Side-chain swaps in a minibinder against a Steinernema carpocapsae protein

The target was the phosphatidylethanolamine-binding protein of Steinernema carpocapsae.

Target sequence: MVAFGKGIEANLGNELTPRQVQNAPQVTWEAKEGALYTLAMIDPDVPSRAYPNLSQGLHWLIVNIPGDDIGKGDVFAEYVGAGPAQGTGLHRFIYLVFRQNGKVSDRSDIRRGFRIDVFAREHGLGTLVAGNFFQAQWHE

Starting binder sequence: MKNAKEVLEKAKKAKNYDEFYNASDFMDLLELLAFDKFSEEEKKEFFKIKKELEKLEEEFKKKQ

A model of the two together, with the target as the first chain:
């Protein structure tokens, strides 16, 4: 579940406005006590969905989350809300939660060209336990 | 697997091809990230859901 308050939530592709998602949402998943999790928010449609040649935009990355206690995780990338550029159309903003197979301690600085599949593979992340997304476009 | 079933349910409720495609495209991401971790039973269910999505996609194409 990815909730922004007042019944506003991501629901597999619904359109939300940048204002509605300006602040970090509450994210919940079926967490196992004693397990560590990685939470990521990405935009694969950079610069646009029609021309996505600038790898995934990284909007949020927290590792070593104990159970579902996001606040106790290690923040690799601070939350940045959806802010698609004017004229680029709808972008997808995707949330992914992985169960980790061990503690993640090596921080790579690949903010440009970020790929969540590469990150997951390099750090040996385990099962994808949850995923969701919404779409947003520029709004004045 | 829960996410794959949720994708199928959302795709069935899609009002147009763009909404359908957005839901269906999420399955490709799930496959890329999670397929190696599926049990054989989970792989069979995932494939079954993909076939249902293909059938539904053809129905949207007929409406165009």
């Amino acid at each position: 579940m990815v909730a922004f308050g007042k019944g506003i939530e991501a629901n597999l592709g619904n359109e939300l406005t940048p204002r509605q998602v300006q602040n970090a949402p509450q994210v919940t998943w079926e967490a196992k006590e004693g397990a560590l999790y990685t939470l990521a928010m990405i935009d694969p449609d950079v610069p646009s969905r029609a021309y996505p040649n600038l790898s995934q935009g990284l909007h949020w990355l927290i590792v070593n989350i104990p159970g579902d206690d996001i606040g106790k995780g290690d923040v690799f990338a601070e939350y940045v809300g959806a802010g698609p550029a004017q004229g680029t159309g709808l972008h997808r903003f995707i949330y992914l939660v992985f169960r980790q197979n061990g503690k993640v301690s090596d921080r790579s600085d690949i903010r440009r060209g970020f790929r969540i599949d590469v990150f997951a593979r390099e750090h040996g992340l385990g099962t994808l336990v949850a995923g969701n997304f919404f779409q947003a476009q520029w709004h004045e | 697997m829960k996410n794959a079933k949720e994708v199928l349910e959302k795709a069935k409720k899609a009002k147009n091809y763009d909404e359908f495609y957005n839901a269906s495209d999420f399955m490709d991401l799930l496959e890329l990230l999670a397929f190696d971790k599926f049990s054989e039973e989970e792989k069979k269910e995932f494939f079954k859901i993909k076939k249902e999505l293909e059938k539904l996609e053809e129905e949207f194409k007929k409406k165009q």

All structures and effects described here were predicted by modelling, and none was measured in an experiment.

The first variant was p.Phe26Met, in the binder's second helix. The starting design could not be placed reliably on the target, so Phe26 had no known partners. The swap was predicted to impair binding. Placement stayed uncertain with the more flexible methionine, leaving no contacts to explain the result.

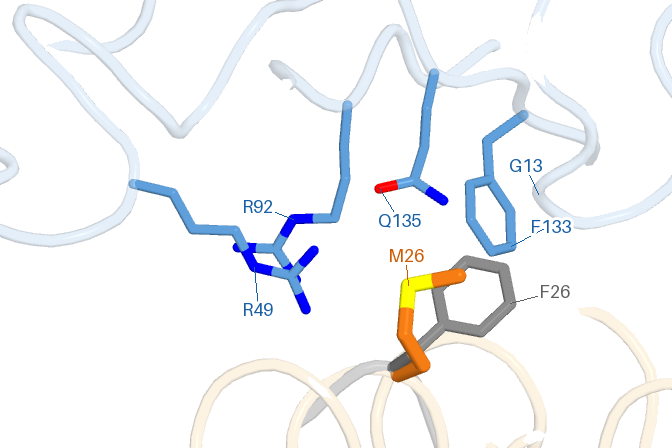
The p.Phe26Met swap near target Gly13, Arg92 and Phe133, with the old side chain gray, the new one orange and target residues blue. Only one of the repeated predictions is pictured each time, with dashes for its possible hydrogen bonds; some don't hold up in repeat predictions, and the text doesn't count them.

Next came p.Asp25Glu, at the neighboring binder position, also without established contacts. Predicted binding was reduced. Glutamate kept the negative charge on a longer side chain, but the binder still had no definite position on the target.

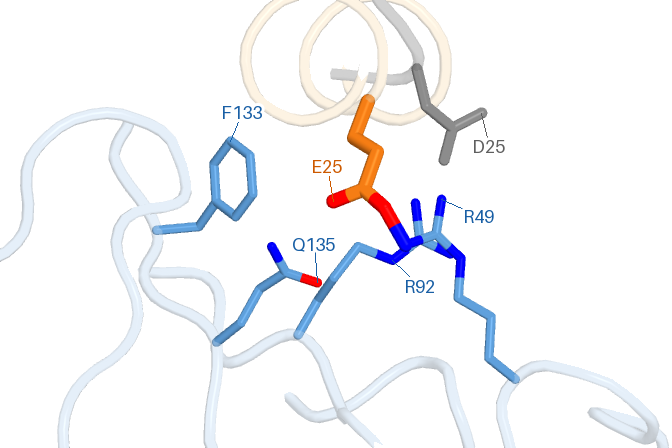
The p.Asp25Glu swap with target Arg49, Arg92, Phe133 and Gln135.

The starting design then received p.Asn3Asp in the first helix and p.Leu33His in the second, where neither original residue had an assignable partner. The pair was predicted to be deleterious. It added a charge and made a hydrophobic position more polar, but with no dependable model of the complex, neither swap could be singled out.

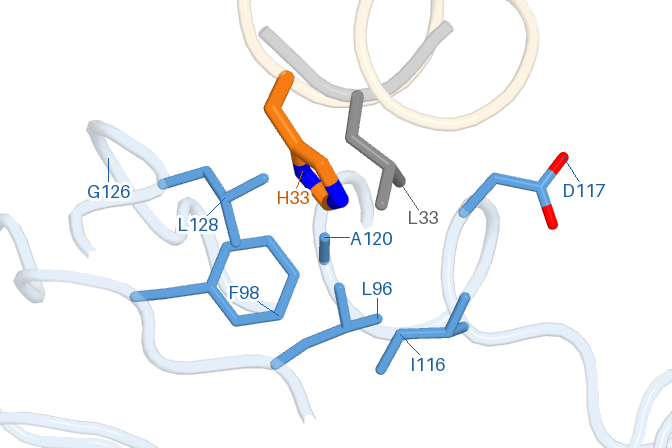
The p.Leu33His swap with target Leu96, Phe98, Ile116 and Leu128.

The swap p.Val7Ile slightly enlarged a first-helix side chain whose contacts were unknown. It was predicted to impair binding. The docking remained unresolved and offered no structural reason.

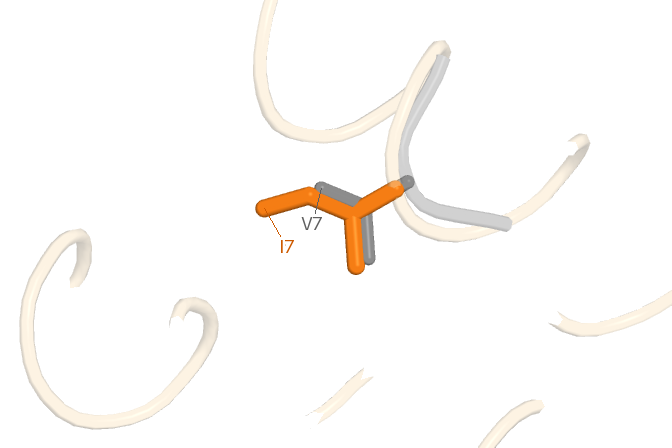
The p.Val7Ile swap, with no target residue near enough to be drawn.

With p.Asp25Tyr, an aromatic ring replaced the binder aspartate, which still had no defined partner. Predicted binding was reduced. Tyrosine produced no trustworthy placement either, and since the charge-preserving glutamate had also fared worse, loss of charge could not be the whole explanation.

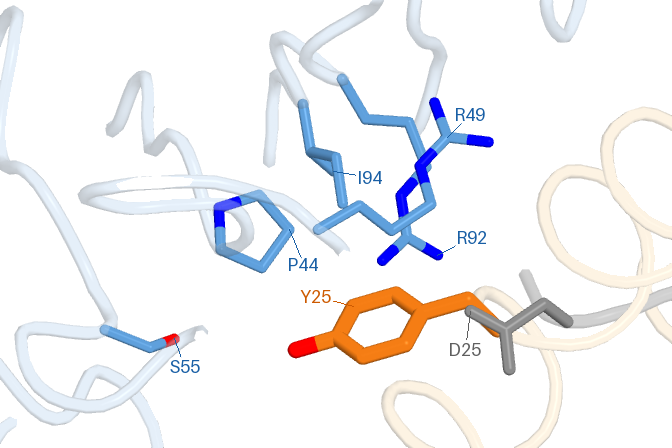
The p.Asp25Tyr swap with target Pro44, Arg49, Arg92 and Ile94.

Another variant combined p.Asp25Phe and p.Leu33Arg, at two second-helix positions without known contacts. Together they were predicted to be deleterious. The complex was again too uncertain to interpret, and the starting sequence remained the best design so far.

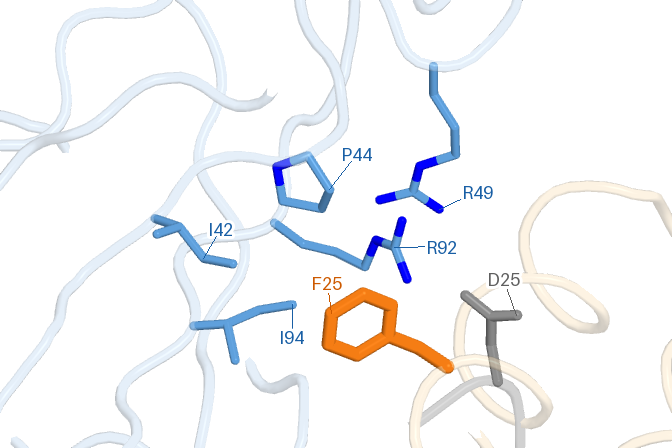
The p.Asp25Phe swap with target Pro44, Arg49, Arg92 and Ile94.

The swaps p.Asn3Thr, in the first helix, and p.Lys37Asn, at the end of the second, were made together. Neither old residue had an identifiable partner. This variant was predicted to improve binding and became the best design so far. The binder now took up a defined position, with Asn37 resting against target Phe98 and Thr127. That residue also hydrogen-bonded to the backbone of target Leu125 and Gly126, while its own backbone bonded to that of Leu128. Thr3 made no persistent contact. A short, neutral side chain may have suited this loop better than lysine, although the two swaps were not separated.

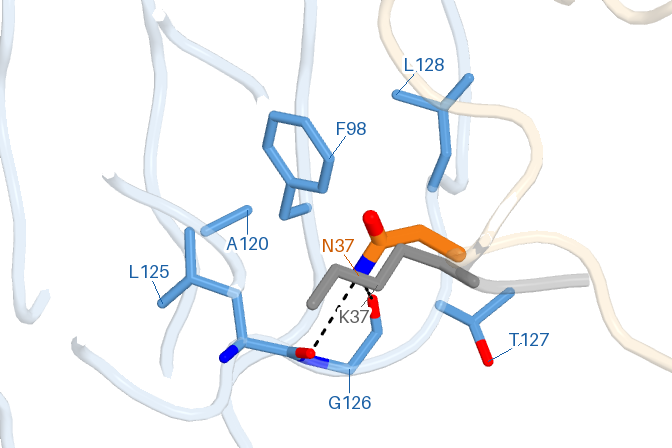
The p.Lys37Asn swap with target Phe98 and the loop from Leu125 to Leu128.

On that new background came p.Met1Glu and p.Glu42Leu. The binder's Met1 had lain against target Tyr95, Leu96, Val97, Ala130 and Gly131, while Glu42, in the third helix, only grazed Thr127 and Leu128. Predicted binding was sharply reduced, and the binder lost its defined placement. Putting a charge on a largely nonpolar patch was a plausible cause, but the leucine could also have contributed.

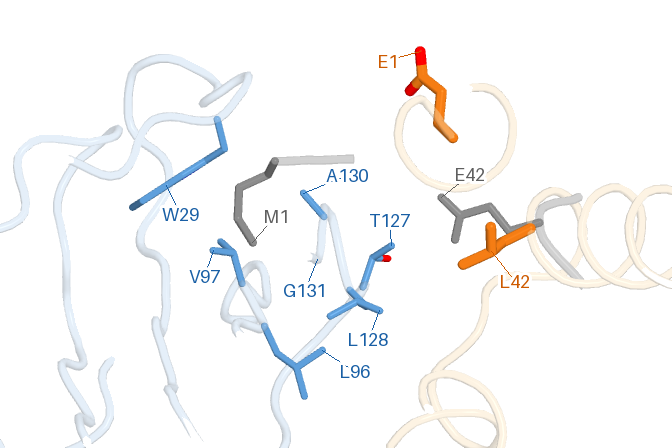
The p.Met1Glu and p.Glu42Leu swaps with target Leu96, Val97, Thr127, Leu128, Ala130 and Gly131.

The swap p.Phe26Met was then made in the design carrying Thr3 and Asn37, where Phe26 touched target Leu12, Gly131, Asn132 and Phe133. It was predicted to improve binding greatly and was carried forward. Met26 kept those partners and also reached Ile94. Along the same helix, binder Leu29 gained contact with target Phe133 and binder Leu33 with Ile94, although Asn37 lost its contact with Thr127 and its backbone bond to Leu128. The flexible methionine probably let the helix settle more snugly on the target's strands than a rigid ring had. The same swap had been unfavorable in the starting design, so its benefit apparently depended on one or both of the swaps already adopted.

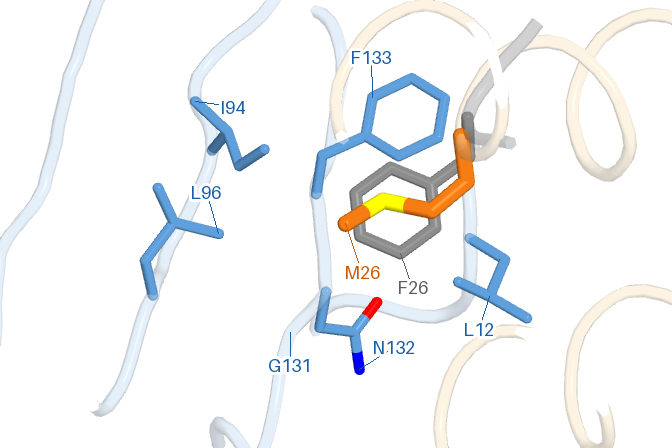
The p.Phe26Met swap with target Leu12, Ile94, Leu96, Gly131, Asn132 and Phe133.

One helical turn earlier, p.Asn22Phe replaced a binder residue that lay against target Gly13 and hydrogen-bonded to both its backbone and Gln135. The swap was predicted to be strongly deleterious. No reliable arrangement of the complex remained. A phenyl ring cannot supply those hydrogen bonds, and it may also have been too large for the space beside the glycine.

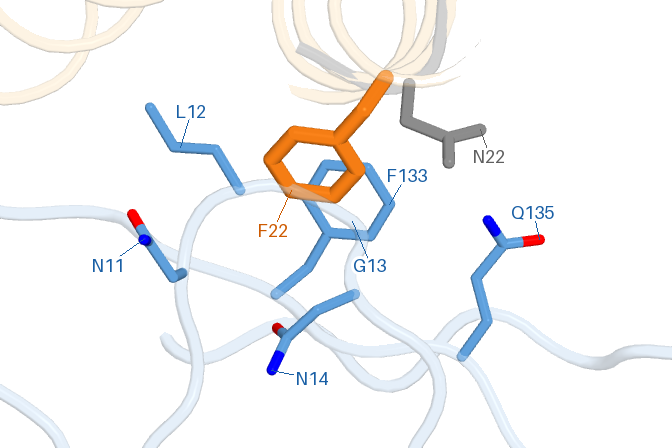
The p.Asn22Phe swap with target Leu12, Gly13, Phe133 and Gln135.

In the first helix, p.Val7Trp was applied to the valine that now touched target Leu12. Predicted binding fell steeply. Trp7 contacted target Phe133 instead, and the binder shifted. Binder Lys2 lost its salt bridge to target Glu30, and Thr3 lost its packing and backbone hydrogen bond at target Gly131. The bulky indole seemed to have found a new partner at the cost of displacing the start of the helix.

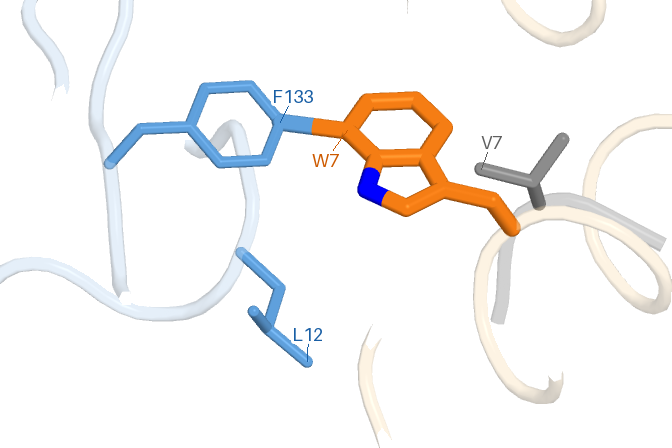
The p.Val7Trp swap with target Leu12 and Phe133.

The next variant paired p.Val7Asn with p.Tyr21Glu. Binder Val7 had packed against target Leu12, and Tyr21, in the second helix, had hydrogen-bonded to target Arg49. The combination was predicted to impair binding severely, and the binder could no longer be positioned with confidence. Asparagine is a poor partner for leucine, and glutamate, though opposite in charge to arginine, lacks the reach of tyrosine. Either could have been responsible.

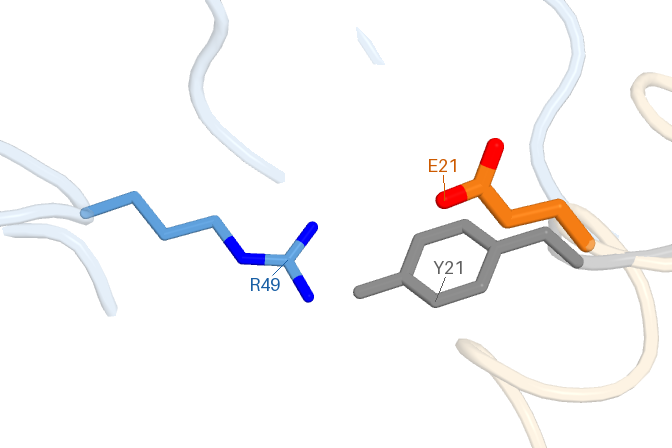
The p.Tyr21Glu swap with target Arg49.

With p.Asn37Val, the binder gave up a side chain that touched target Phe98 and hydrogen-bonded to the backbone of Leu125 and Gly126. Predicted binding was improved, and this became the best design so far. Val37 kept the Phe98 contact without the hydrogen bonds, and Met26 no longer reached target Ile94. The contacts alone did not explain the gain. A compact nonpolar group may simply have suited the aromatic ring better, since burying an amide means stripping away its water, a cost that hydrogen bonds do not always repay.

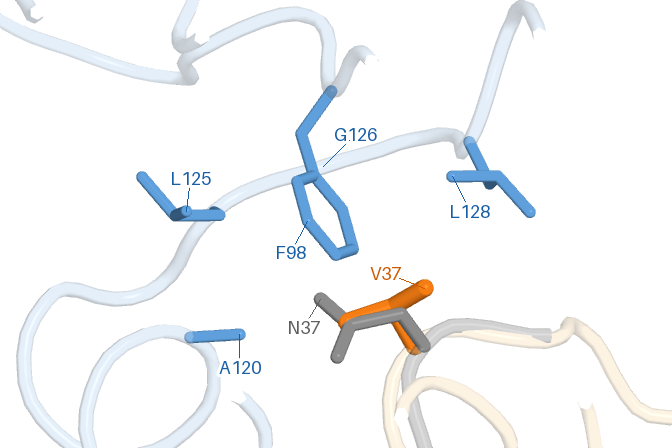
The p.Asn37Val swap with target Phe98, Ala120, Leu125, Gly126 and Leu128.

Near the binder's N terminus, p.Lys2Phe replaced the lysine that formed a salt bridge with target Glu30. It was predicted to be highly deleterious. The model no longer settled on a binding position, suggesting that the charge pair had helped to locate the first helix, or that the ring disturbed it.

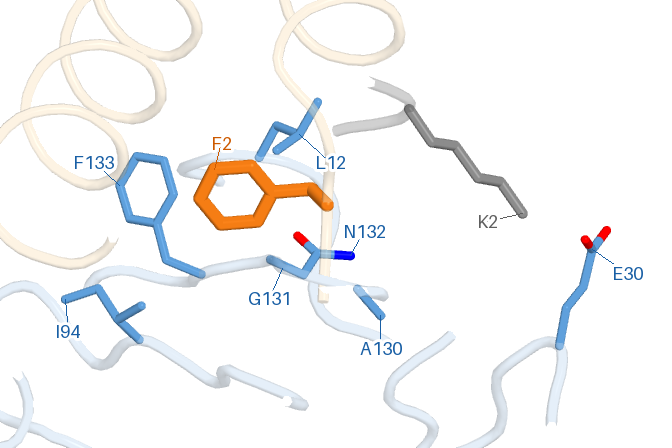
The p.Lys2Phe swap with target Leu12, Glu30, Gly131, Asn132 and Phe133.

The swap p.Lys2Phe was also combined with p.Val37Asn, replacing the binder's partners for target Glu30 and Phe98, respectively. Predicted binding was greatly reduced. Asn37 touched Phe98 and recovered its hydrogen bonds to Leu125 and Gly126. Phe2 lay against target Leu12 and Asn132 and made a backbone-to-backbone hydrogen bond with Gly131, while Thr3 lost its hold on that glycine. Binder Met1 moved from target Leu128 to Tyr95, Ala130 and Gly131. Each swap was unfavorable in a single-residue comparison, and the new N-terminal contacts apparently did not make up for those lost.

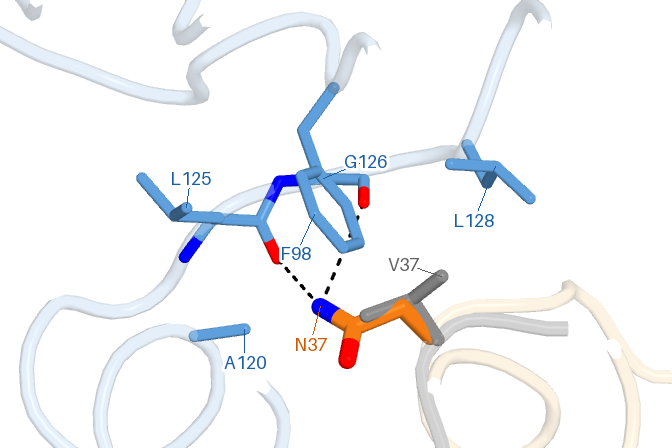
The p.Val37Asn swap with target Phe98, Ala120, Leu125, Gly126 and Leu128.

Another pairing joined p.Lys2Phe, at the salt bridge to target Glu30, with p.Ser39Thr, at a binder loop residue that had no lasting target contact. This variant was predicted to impair binding heavily. Thr39 likewise stayed clear of the target, and Phe2 again met Leu12, Asn132 and the Gly131 backbone. Binder Met1 gained target Ala130 and Gly131, and Asp25 gained Phe133, but Thr3 parted from Gly131 and Val7 from Leu12. The phenylalanine was the likelier cause, given its effect alone.

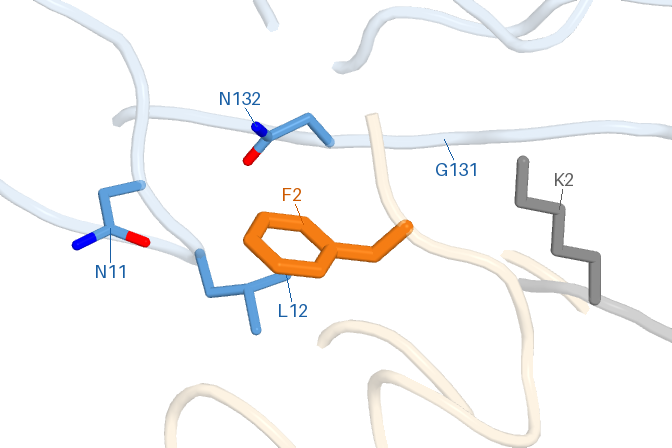
The p.Lys2Phe swap with target Asn11, Leu12, Gly131 and Asn132.

Further along the first helix, p.Lys10Asn shortened a side chain that lay across target Asn11 and Leu12. The predicted effect was strongly deleterious. Asn10 reached only Leu12. Binder Met1 moved from target Leu128 to Val27, Trp29 and Tyr95, the Lys2 salt bridge broke, and Thr3 lost its hydrogen bond to Gly131. The long lysine may have braced the helix against the target loop, and asparagine's weaker preference for helices could also have mattered.

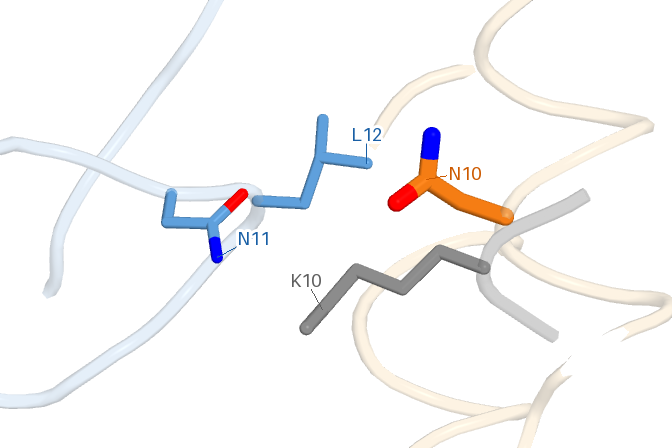
The p.Lys10Asn swap with target Asn11 and Leu12.

The swaps p.Val37Asn and p.Glu41Lys were made together. Binder Val37 had rested on target Phe98, while Glu41, in the third helix, had no consistent partner. Predicted binding was reduced. Asn37 again touched Phe98 and bonded to the backbone of Leu125 and Gly126, and Lys41 made no regular contact. The result agreed with the earlier preference for valine, although an effect of the charge reversal could not be excluded.

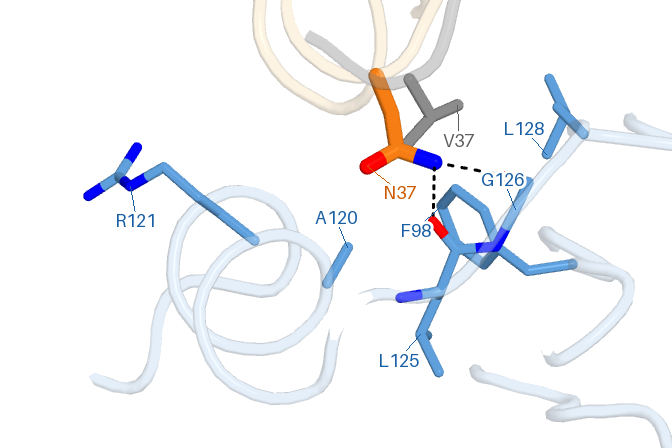
The p.Val37Asn swap with target Phe98, Arg121, Leu125, Gly126 and Leu128.

The best design overall carried p.Asn3Thr, p.Phe26Met and p.Lys37Val, the last reached by way of asparagine. Its interface was modelled with confidence, and its predicted binding was greatly improved over the start.

Final binder sequence: MKTAKEVLEKAKKAKNYDEFYNASDMMDLLELLAFDVFSEEEKKEFFKIKKELEKLEEEFKKKQ

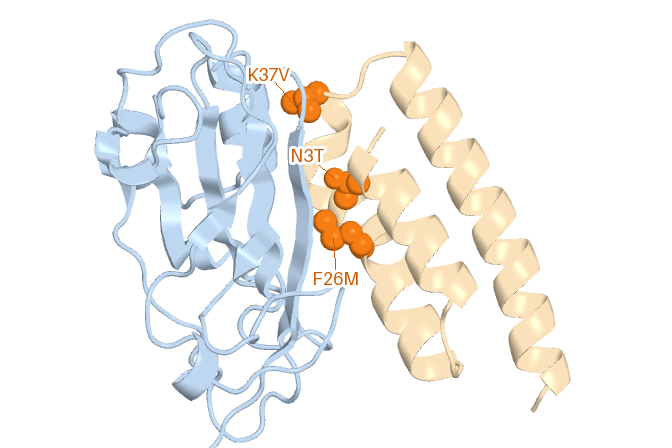
The whole final complex, with the target pale blue, the binder pale orange and side chains that differ from the start shown as orange spheres.

For this target, the predictions favored a nonpolar face on the binder's second helix, laid across the target's strands. Flexible Met26 met target Leu12 and Gly131 to Phe133, Leu29 met Arg92, Ile94 and Phe133, and Leu33 met Ile94, Leu96 and Ile116. Small Ala34 and Val37 covered target Phe98, with Phe38 beside Leu128. Polar residues bordered this face: binder Tyr21 hydrogen-bonded to target Arg49 and Asn22 to Gln135, while Asp25 formed salt bridges with Arg49 and Arg92, and Asp36 with Arg121. Several of these roles were seen only as contacts and were never probed by a swap in a well-placed design.

At the binder's N terminus, the predictions favored Met1 against target Leu128, a positive Lys2 for Glu30, Thr3 at the Gly131 backbone, a compact Val7 on Leu12 and a long Lys10 across Asn11 and Leu12. They argued against bulky aromatic rings at binder positions 2, 7 and 22, against shortening Lys10 to asparagine, and against choosing asparagine over valine at position 37 merely to add hydrogen bonds.